Redesigning a minibinder for a Parcubacteria DUF86 protein

The target was a DUF86 domain-containing protein from the Parcubacteria group. Its site was a mostly helical surface, with exposed leucines lying between an acidic patch and several basic side chains.

Target sequence: MSPKTARILKTIDELENYLAKLTKSQKYSLADFKQDWHIYYSVERLLQLSIESIIEIGEMVIGLAKLKKPEIYRETFDILAEAGIINLTLALKLQRLTEFRNKLVHAYSTLPLERIYQIYTKDFECIPKFVSSIRKFLTSHNV

The starting binder had 74 residues and three helices: SSEDEEAIQKKIEKLFREILKNLDNDGGDDEEPEELLQEIVEIVNNMSPDERKRFVKVMRRLKRKHYRRQQARQ

Predicted complex (target, then binder):
């Protein structure tokens, strides 16, 4: 197993740990988010870490597959989709998560709690789909 | 035909530019791009493999223009 593949798998393991915690949190309603800031901040932080891991994995896979380096980081998932590593629908949804993370970093308390909850409930499923696609790619490349 | 394909490409390009403008718009509602993105996803699901490849090329070109512009504002 190459050092690059080992690093990708380690980052996937970290992401899967965040996903496990997010899955346990899916029992919470919007009212629970409003009532308990510990729930809200925990989910927000887990989402941020998950999205950052997805971006890092994407960049590492581009390098491993010897694909053309993106001119801007927002092309990362387009390049993966063009290579057939992820489907195009998934690439579009991951781009949206990337923009959400950028807003999270720039807007401390300006993002409404309802917006965090919508991302958490509506876009959550694309994260495990990304992991599955990357694991399939790594297996197919015998790396 | 190539004329229908060009019309589809222009429609997708227009929708994508609208999403990018809303993301760049200060004080815009974060909900606005989701509706447009879902429309694009529906269009993409009906594309042939060749159409999807062309769509990705257009998407990358538009992203480069948009985000280079955004960085230049700083």
């Amino acid at each position: 197993m190459s050092p690059k593949t080992a690093r990708i798998l380690k980052t996937i393991d970290e992401l899967e740990n965040y996903l496990a915690k997010l899955t346990k949190s899916q029992k919470y309603s919007l009212a629970d988010f409003k009532q308990d800031w510990h729930i809200y901040y925990s989910v927000e932080r887990l989402l941020q870490l998950s999205i950052e891991s997805i971006i890092e994995i994407g960049e590492m896979v581009i390098g491993l597959a010897k694909l053309k380096k993106p001119e801007i980081y927002r092309e990362t998932f387009d390049i993966l989709a063009e290579a057939g590593i992820i489907n195009l629908t998934l690439a579009l949804k991951l781009q949206r998560l990337t923009e959400f993370r950028n807003k999270l970093v720039h807007a401390y308390s300006t993002l409404p709690l309802e917006r965090i909850y919508q991302i958490y409930t509506k876009d959550f499923e694309c994260i495990p789909k990304f992991v599955s696609s990357i694991r399939k790619f790594l297996t197919s490349h015998n790396v | 035909s190539s004329e229908d394909e060009e019309a589809i490409q222009k429609k997708i390009e227009k929708l994508f530019r609208e999403i990018l403008k809303n993301l760049d718009n200060d004080g815009g509602d974060d909900e606005e791009p989701e509706e447009l993105l879902q429309e694009i996803v529906e269009i993409v699901n009906n594309m042939s493999p060749d159409e999807r490849k062309r769509f990705v090329k257009v998407m990358r070109r538009l992203k480069r223009k948009h985000y280079r512009r955004q960085q230049a504002r700083q």

All structures were computer-generated, and effects on binding were predicted from them rather than measured. Each candidate was made from the working design, meaning the best one up to that point.

V56I, in the binder's third helix, bound better than the starting design, according to the prediction. Valine had rested against target D78, E82 and L88, and isoleucine kept those neighbours while also reaching target A81. Its extra carbon probably filled the space more completely. The replacement was kept.

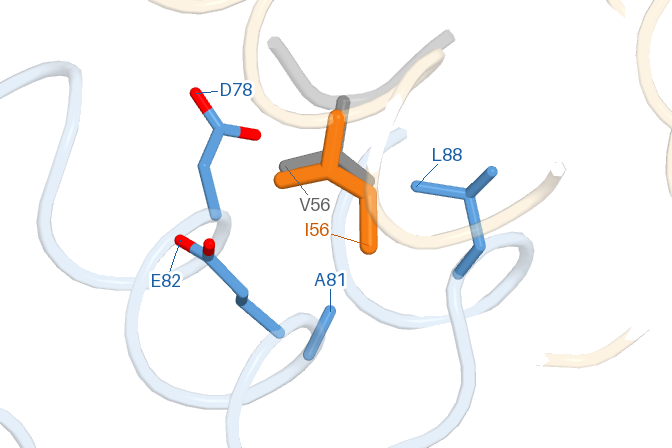
V56I, with the old side chain gray, the new one orange, and target D78, A81, E82 and L88 blue. In every panel, a dashed line is a polar contact in that particular model; the text goes by what most predictions agree on, which may be fewer bonds.

By the model's reckoning, I40M in the second helix made a far weaker binder. I40 had only grazed target L92, and the variant could not be placed reliably, so the contacts did not explain the loss. The isoleucine may have supported the binder's own fold, and it stayed.

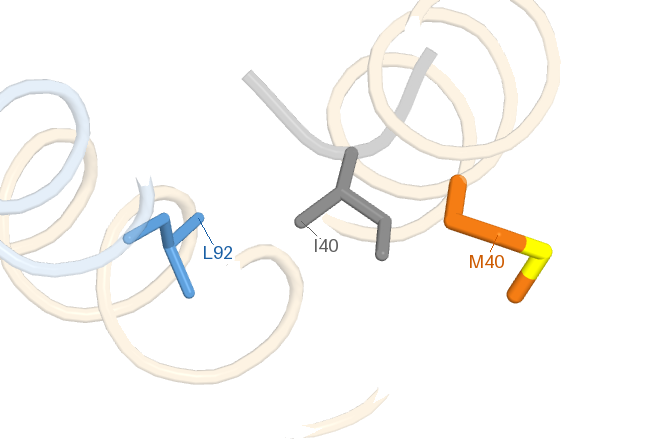
I40M near target L92, with the variant laid onto the earlier pose.

With P33Q, the binder was expected to hold more strongly. Proline had made no lasting contact, whereas glutamine lay against target R96 and hydrogen-bonded to it. Nearby, binder D30 gained a salt bridge to target R115. Removing a proline may also have steadied the second helix. Q33 was carried forward.

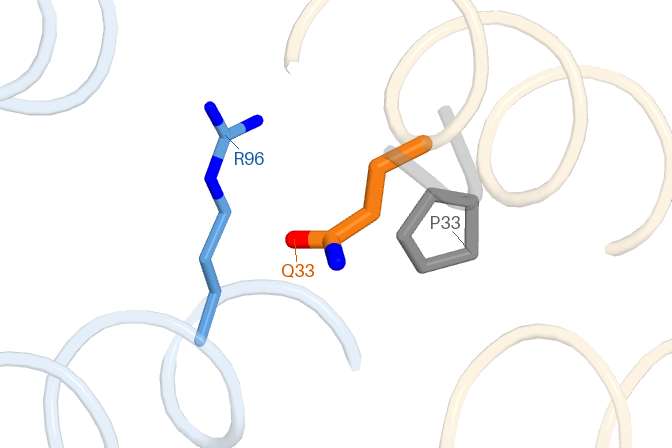
P33Q beside target R96.

The prediction had I19Y, in the first helix, binding better than the working design. Isoleucine had no persistent contact, and tyrosine merely brushed target L92 and R96. Binder F16 and I40, however, now settled against target L92, suggesting that the ring helped indirectly by adjusting the packing around it. Y19 was retained.

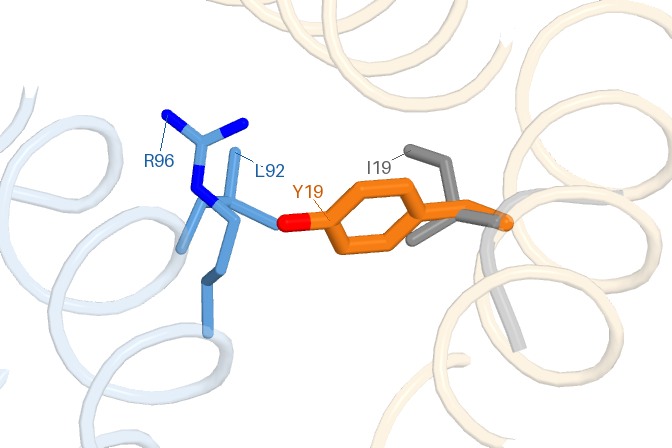
I19Y with target L92 and R96.

The model rated D30N+Q33N+R52P a weaker binder. Position 30 lost its salt bridge to target R115, position 33 moved its hydrogen bond from target R115 to R96, and position 52 let go of target L88. A proline in the third helix was a plausible culprit, though the replacements were not tested separately. All were discarded.

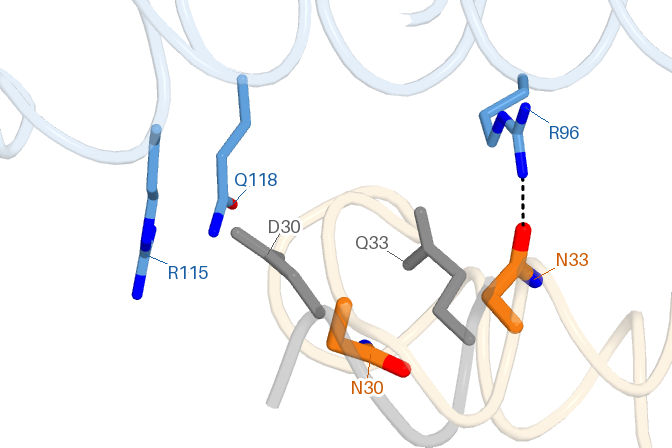
D30N+Q33N with target R96, R115 and Q118.

Given K53Q, the binder was predicted to hold about as strongly. Lysine had no regular partner, while glutamine leaned on target E82 and hydrogen-bonded to its backbone. Such a bond may do little more than replace one to water. K53 stayed.

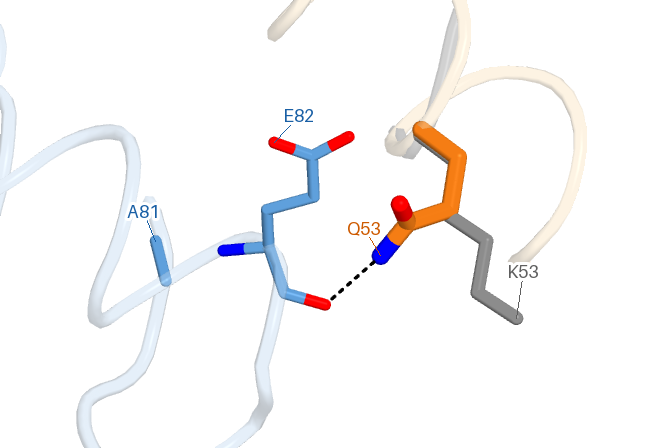
K53Q near target A81 and E82.

According to the prediction, E34D bound much like the working design, and it was not adopted. Glutamate had formed a salt bridge with target R96, and aspartate paired with both R96 and R115. Binder F16 and L23 lost contacts meanwhile, perhaps cancelling the gain.

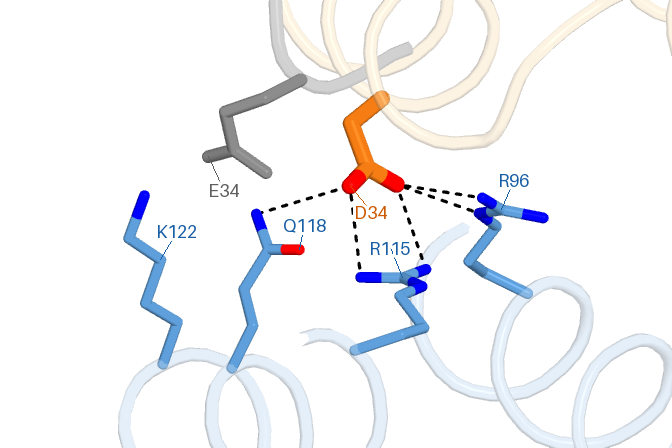
E34D among target R96, R115, Q118 and K122.

I56K was, by the model's reckoning, a much weaker binder. Isoleucine had fitted against target D78, A81, E82 and L88, but lysine touched only E82. Despite the neighbouring acids it formed no salt bridge, so this spot seemed to need a compact hydrophobic group. I56 remained.

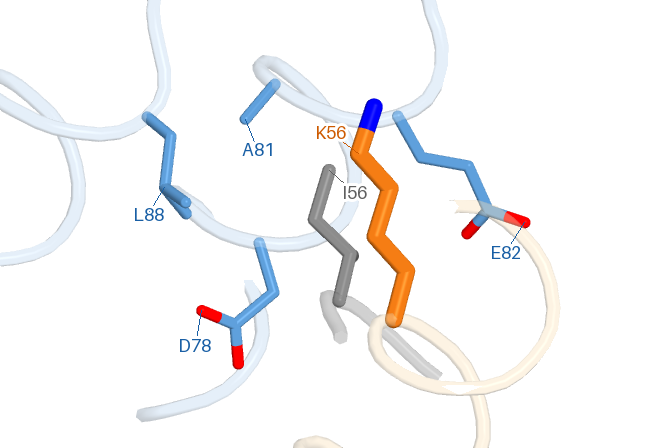
I56K with target D78, A81, E82 and L88.

With L23K, binding was expected to be about as strong. Leucine had lain across target Q95, R96 and E99, whereas lysine confined itself to E99 and formed a salt bridge there. Broader packing for a charge pair was apparently an even trade, and leucine stayed.

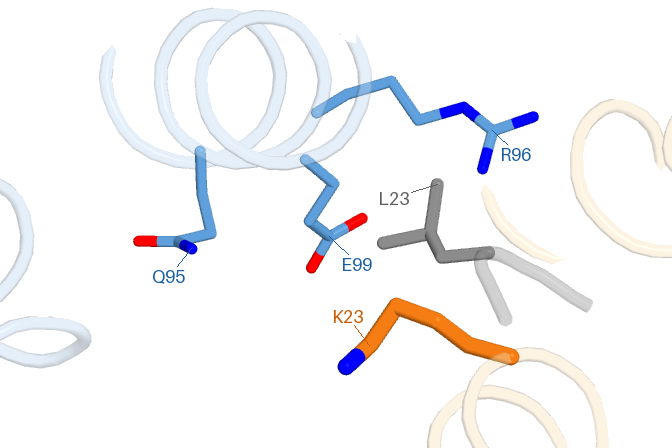
L23K beside target Q95, R96 and E99.

L23F also bound about like the working design in the prediction. Phenylalanine covered target Q95, R96 and E99 as leucine had, and preserved the hydrogen bond from the binder backbone to target K103. The larger ring found no new partner and was not kept.

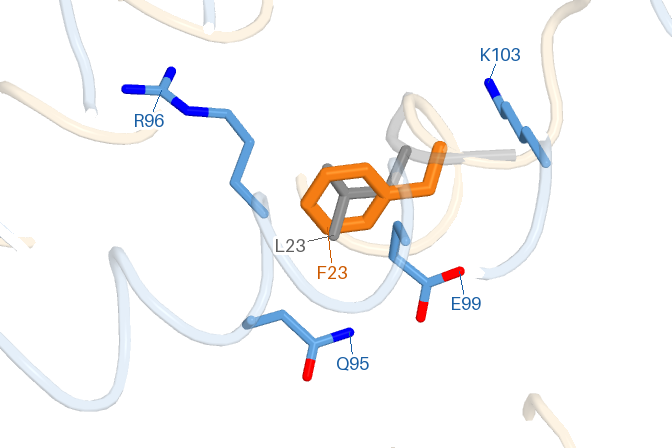
L23F with target Q95, R96, E99 and K103.

The model judged R68Q, near the binder's end, about as good as the working design. Arginine's salt bridge to target E71 disappeared and glutamine offered no substitute, which suggested that this peripheral pair contributed little. The working design was unchanged.

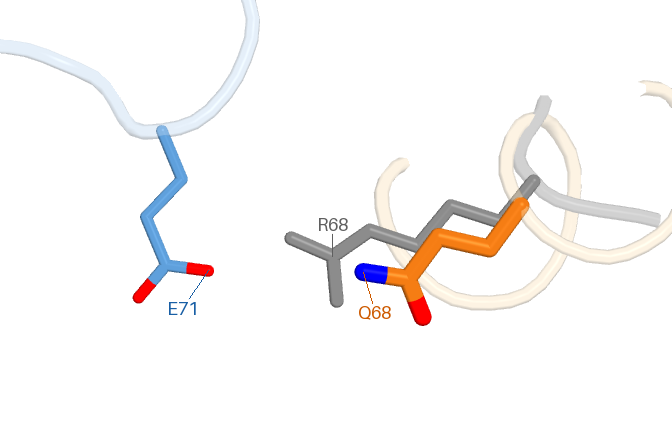
R68Q near target E71.

Carrying D26E+D30E+E34D, the binder was predicted to hold about as strongly. Loop position 26 lost its salt bridge to target K103, while the longer E30 paired with target R96 and K103 as well as R115, and binder D34 added a bridge to R115. The acids seemed mainly to have redistributed over the same basic patch. None was kept.

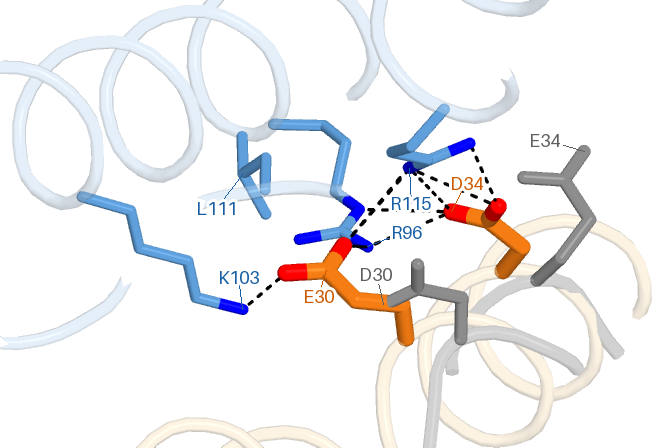
D30E+E34D with target R96, K103, L111 and R115, the old binder laid onto the new pose.

According to the prediction, L20V+D30S+R60Y made no appreciable difference. Position 20 lost a glancing touch on target Q95, and position 30 gave up its bridge to target R115 for a backbone hydrogen bond to R96. At position 60, tyrosine exchanged salt bridges to target E75 and E82 for wider packing and a hydrogen bond to E82. Gains and losses may have offset each other, and the candidate was set aside.

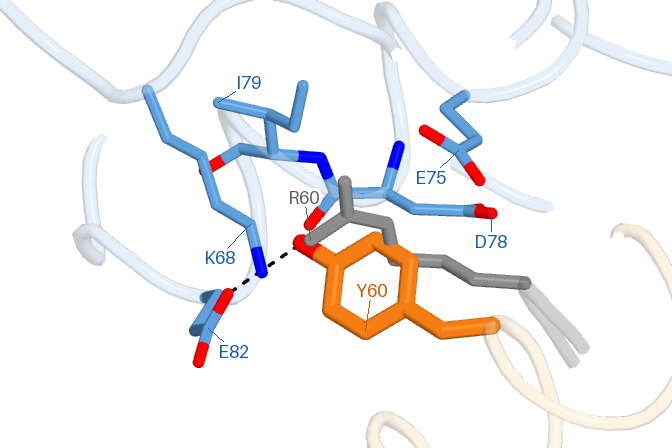
R60Y among target K68, E75, D78, I79 and E82.

By the model's estimate, R52L was about as good a binder as the working design. Leucine rested on target L88 as arginine had, and binder F55 joined it there. Arginine's hydrocarbon stem probably already supplied what that contact needed, and R52 stayed.

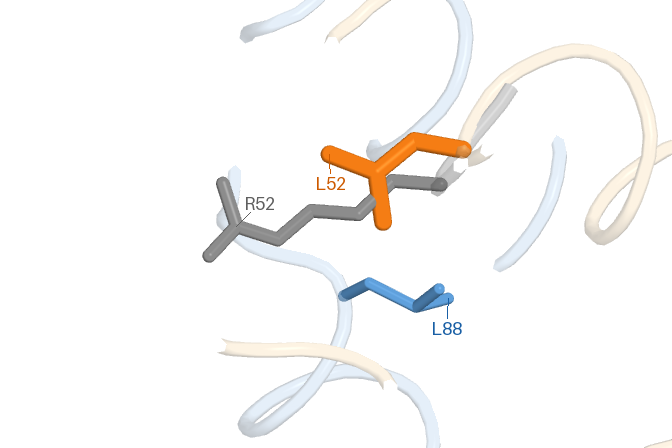
R52L beside target L88.

With E34W, predicted binding stayed roughly level. The salt bridge to target R96 gave way to tryptophan lying against target K122. Binder D30 picked up bridges to both residues, possibly compensating for the missing acid. The replacement was not taken up.

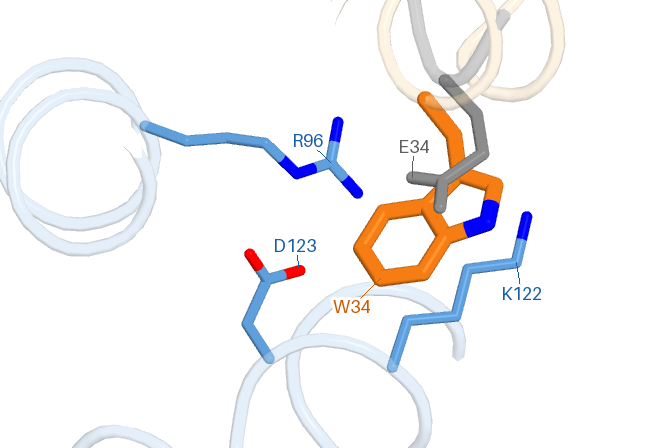
E34W with target R96, K122 and D123.

The prediction had Y19G+K63S+Y67H binding far worse. Binder Y19 had skimmed target L92 and R96, binder K63 had bonded to target R74, D78 and Q95, and binder Y67 had covered target I72 and R74 while hydrogen-bonding to Q95 and E99. No dependable arrangement emerged for the variant. Shrinking these side chains together probably removed too much support, but none could be blamed alone. The set was dropped.

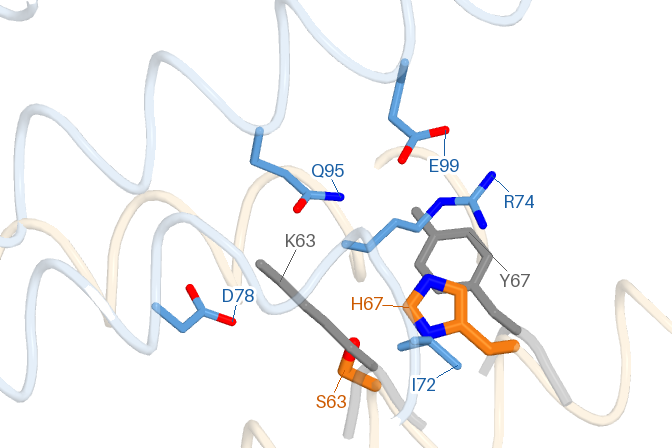
K63S+Y67H with target I72, R74, D78, Q95 and E99, the variant laid onto the earlier pose.

The model placed V44S about level with the working design. Valine had sat against target L88, which the smaller, polar serine scarcely reached. New contacts from binder L37 to target L92 and K93 may have made up the difference. V44 remained.

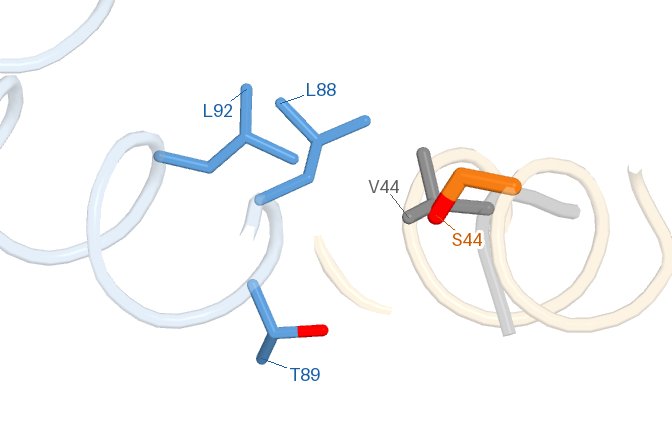
V44S near target L88, T89 and L92.

With V41L+M59K+K63D, the binder was expected to hold more strongly. Leucine extended position 41 from target T89 onto L92 and K93. Methionine had lain on target L88 and L92; binder K59 kept the L92 contact and took over the bonds to target D78 and Q95 formerly made by binder K63. The new D63 formed a salt bridge with target R74, and the binder shifted, bringing its Y19 into a hydrogen bond with target E99. Each new charge also sat near a like charge, binder K59 by target R74 and binder D63 by target D78. Complementary pairing, fuller packing or both could have explained the gain. The whole set was carried forward.

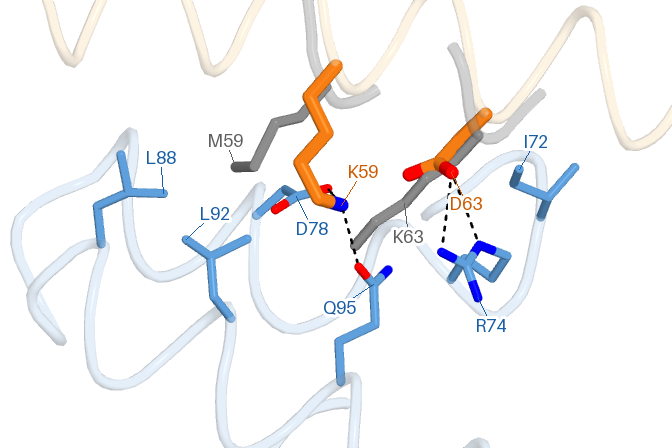
M59K+K63D with target I72, R74, D78, L88, L92 and Q95.

K53Q, tried on this new working design, left binding about the same, according to the prediction. Where lysine had no settled contact, glutamine again touched target E82 and bonded to its backbone, apparently to little effect. It was not kept.

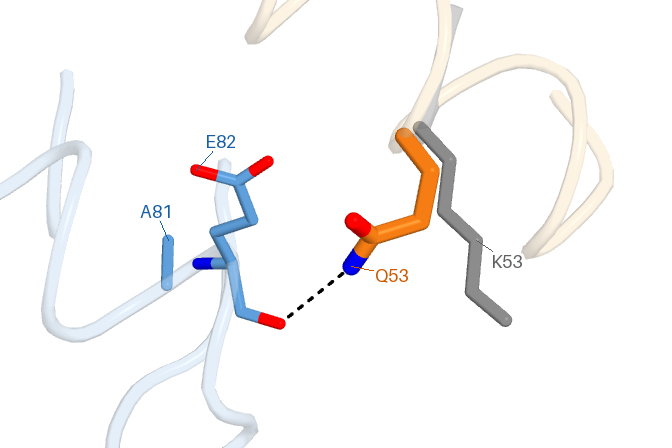
K53Q beside target A81 and E82.

The best design overall carried I19Y+P33Q+V41L+V56I+M59K+K63D. Its interface was modelled with confidence, and it was predicted to bind far better than the start.

Final sequence: SSEDEEAIQKKIEKLFREYLKNLDNDGGDDEEQEELLQEILEIVNNMSPDERKRFIKVKRRLDRKHYRRQQARQ

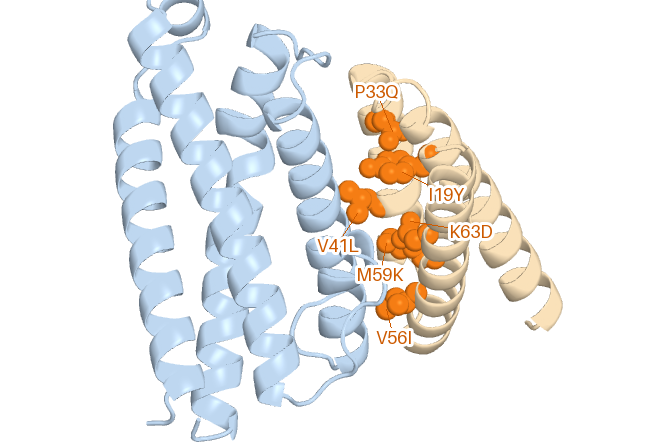
The final complex, with the target pale blue, the binder pale orange, and side chains that differ from the start as orange spheres.

The predictions favored a hydrophobic centre with matched charges on either side. In the centre, that meant isoleucine at binder position 56 against target A81 and L88, and tyrosine at 19, which ended up against target E99. Leucine at 41, lysine at 59 and aspartate at 63 were favored as a group, facing target L92, D78 and R74 respectively. On the basic side, glutamine at 33 suited target R96, with binder acids at 30 and 34 alongside. On the acidic side, binder R60 and R64 paired with target E75 and its neighbours. Binder positions 23, 34, 44, 53 and 68 tolerated the single replacements tried, and extra polar contacts were no guarantee of a predicted gain. The models argued against lysine at 56, methionine at 40, shrinking 19, 63 and 67 together, and the combination that put proline into the third helix.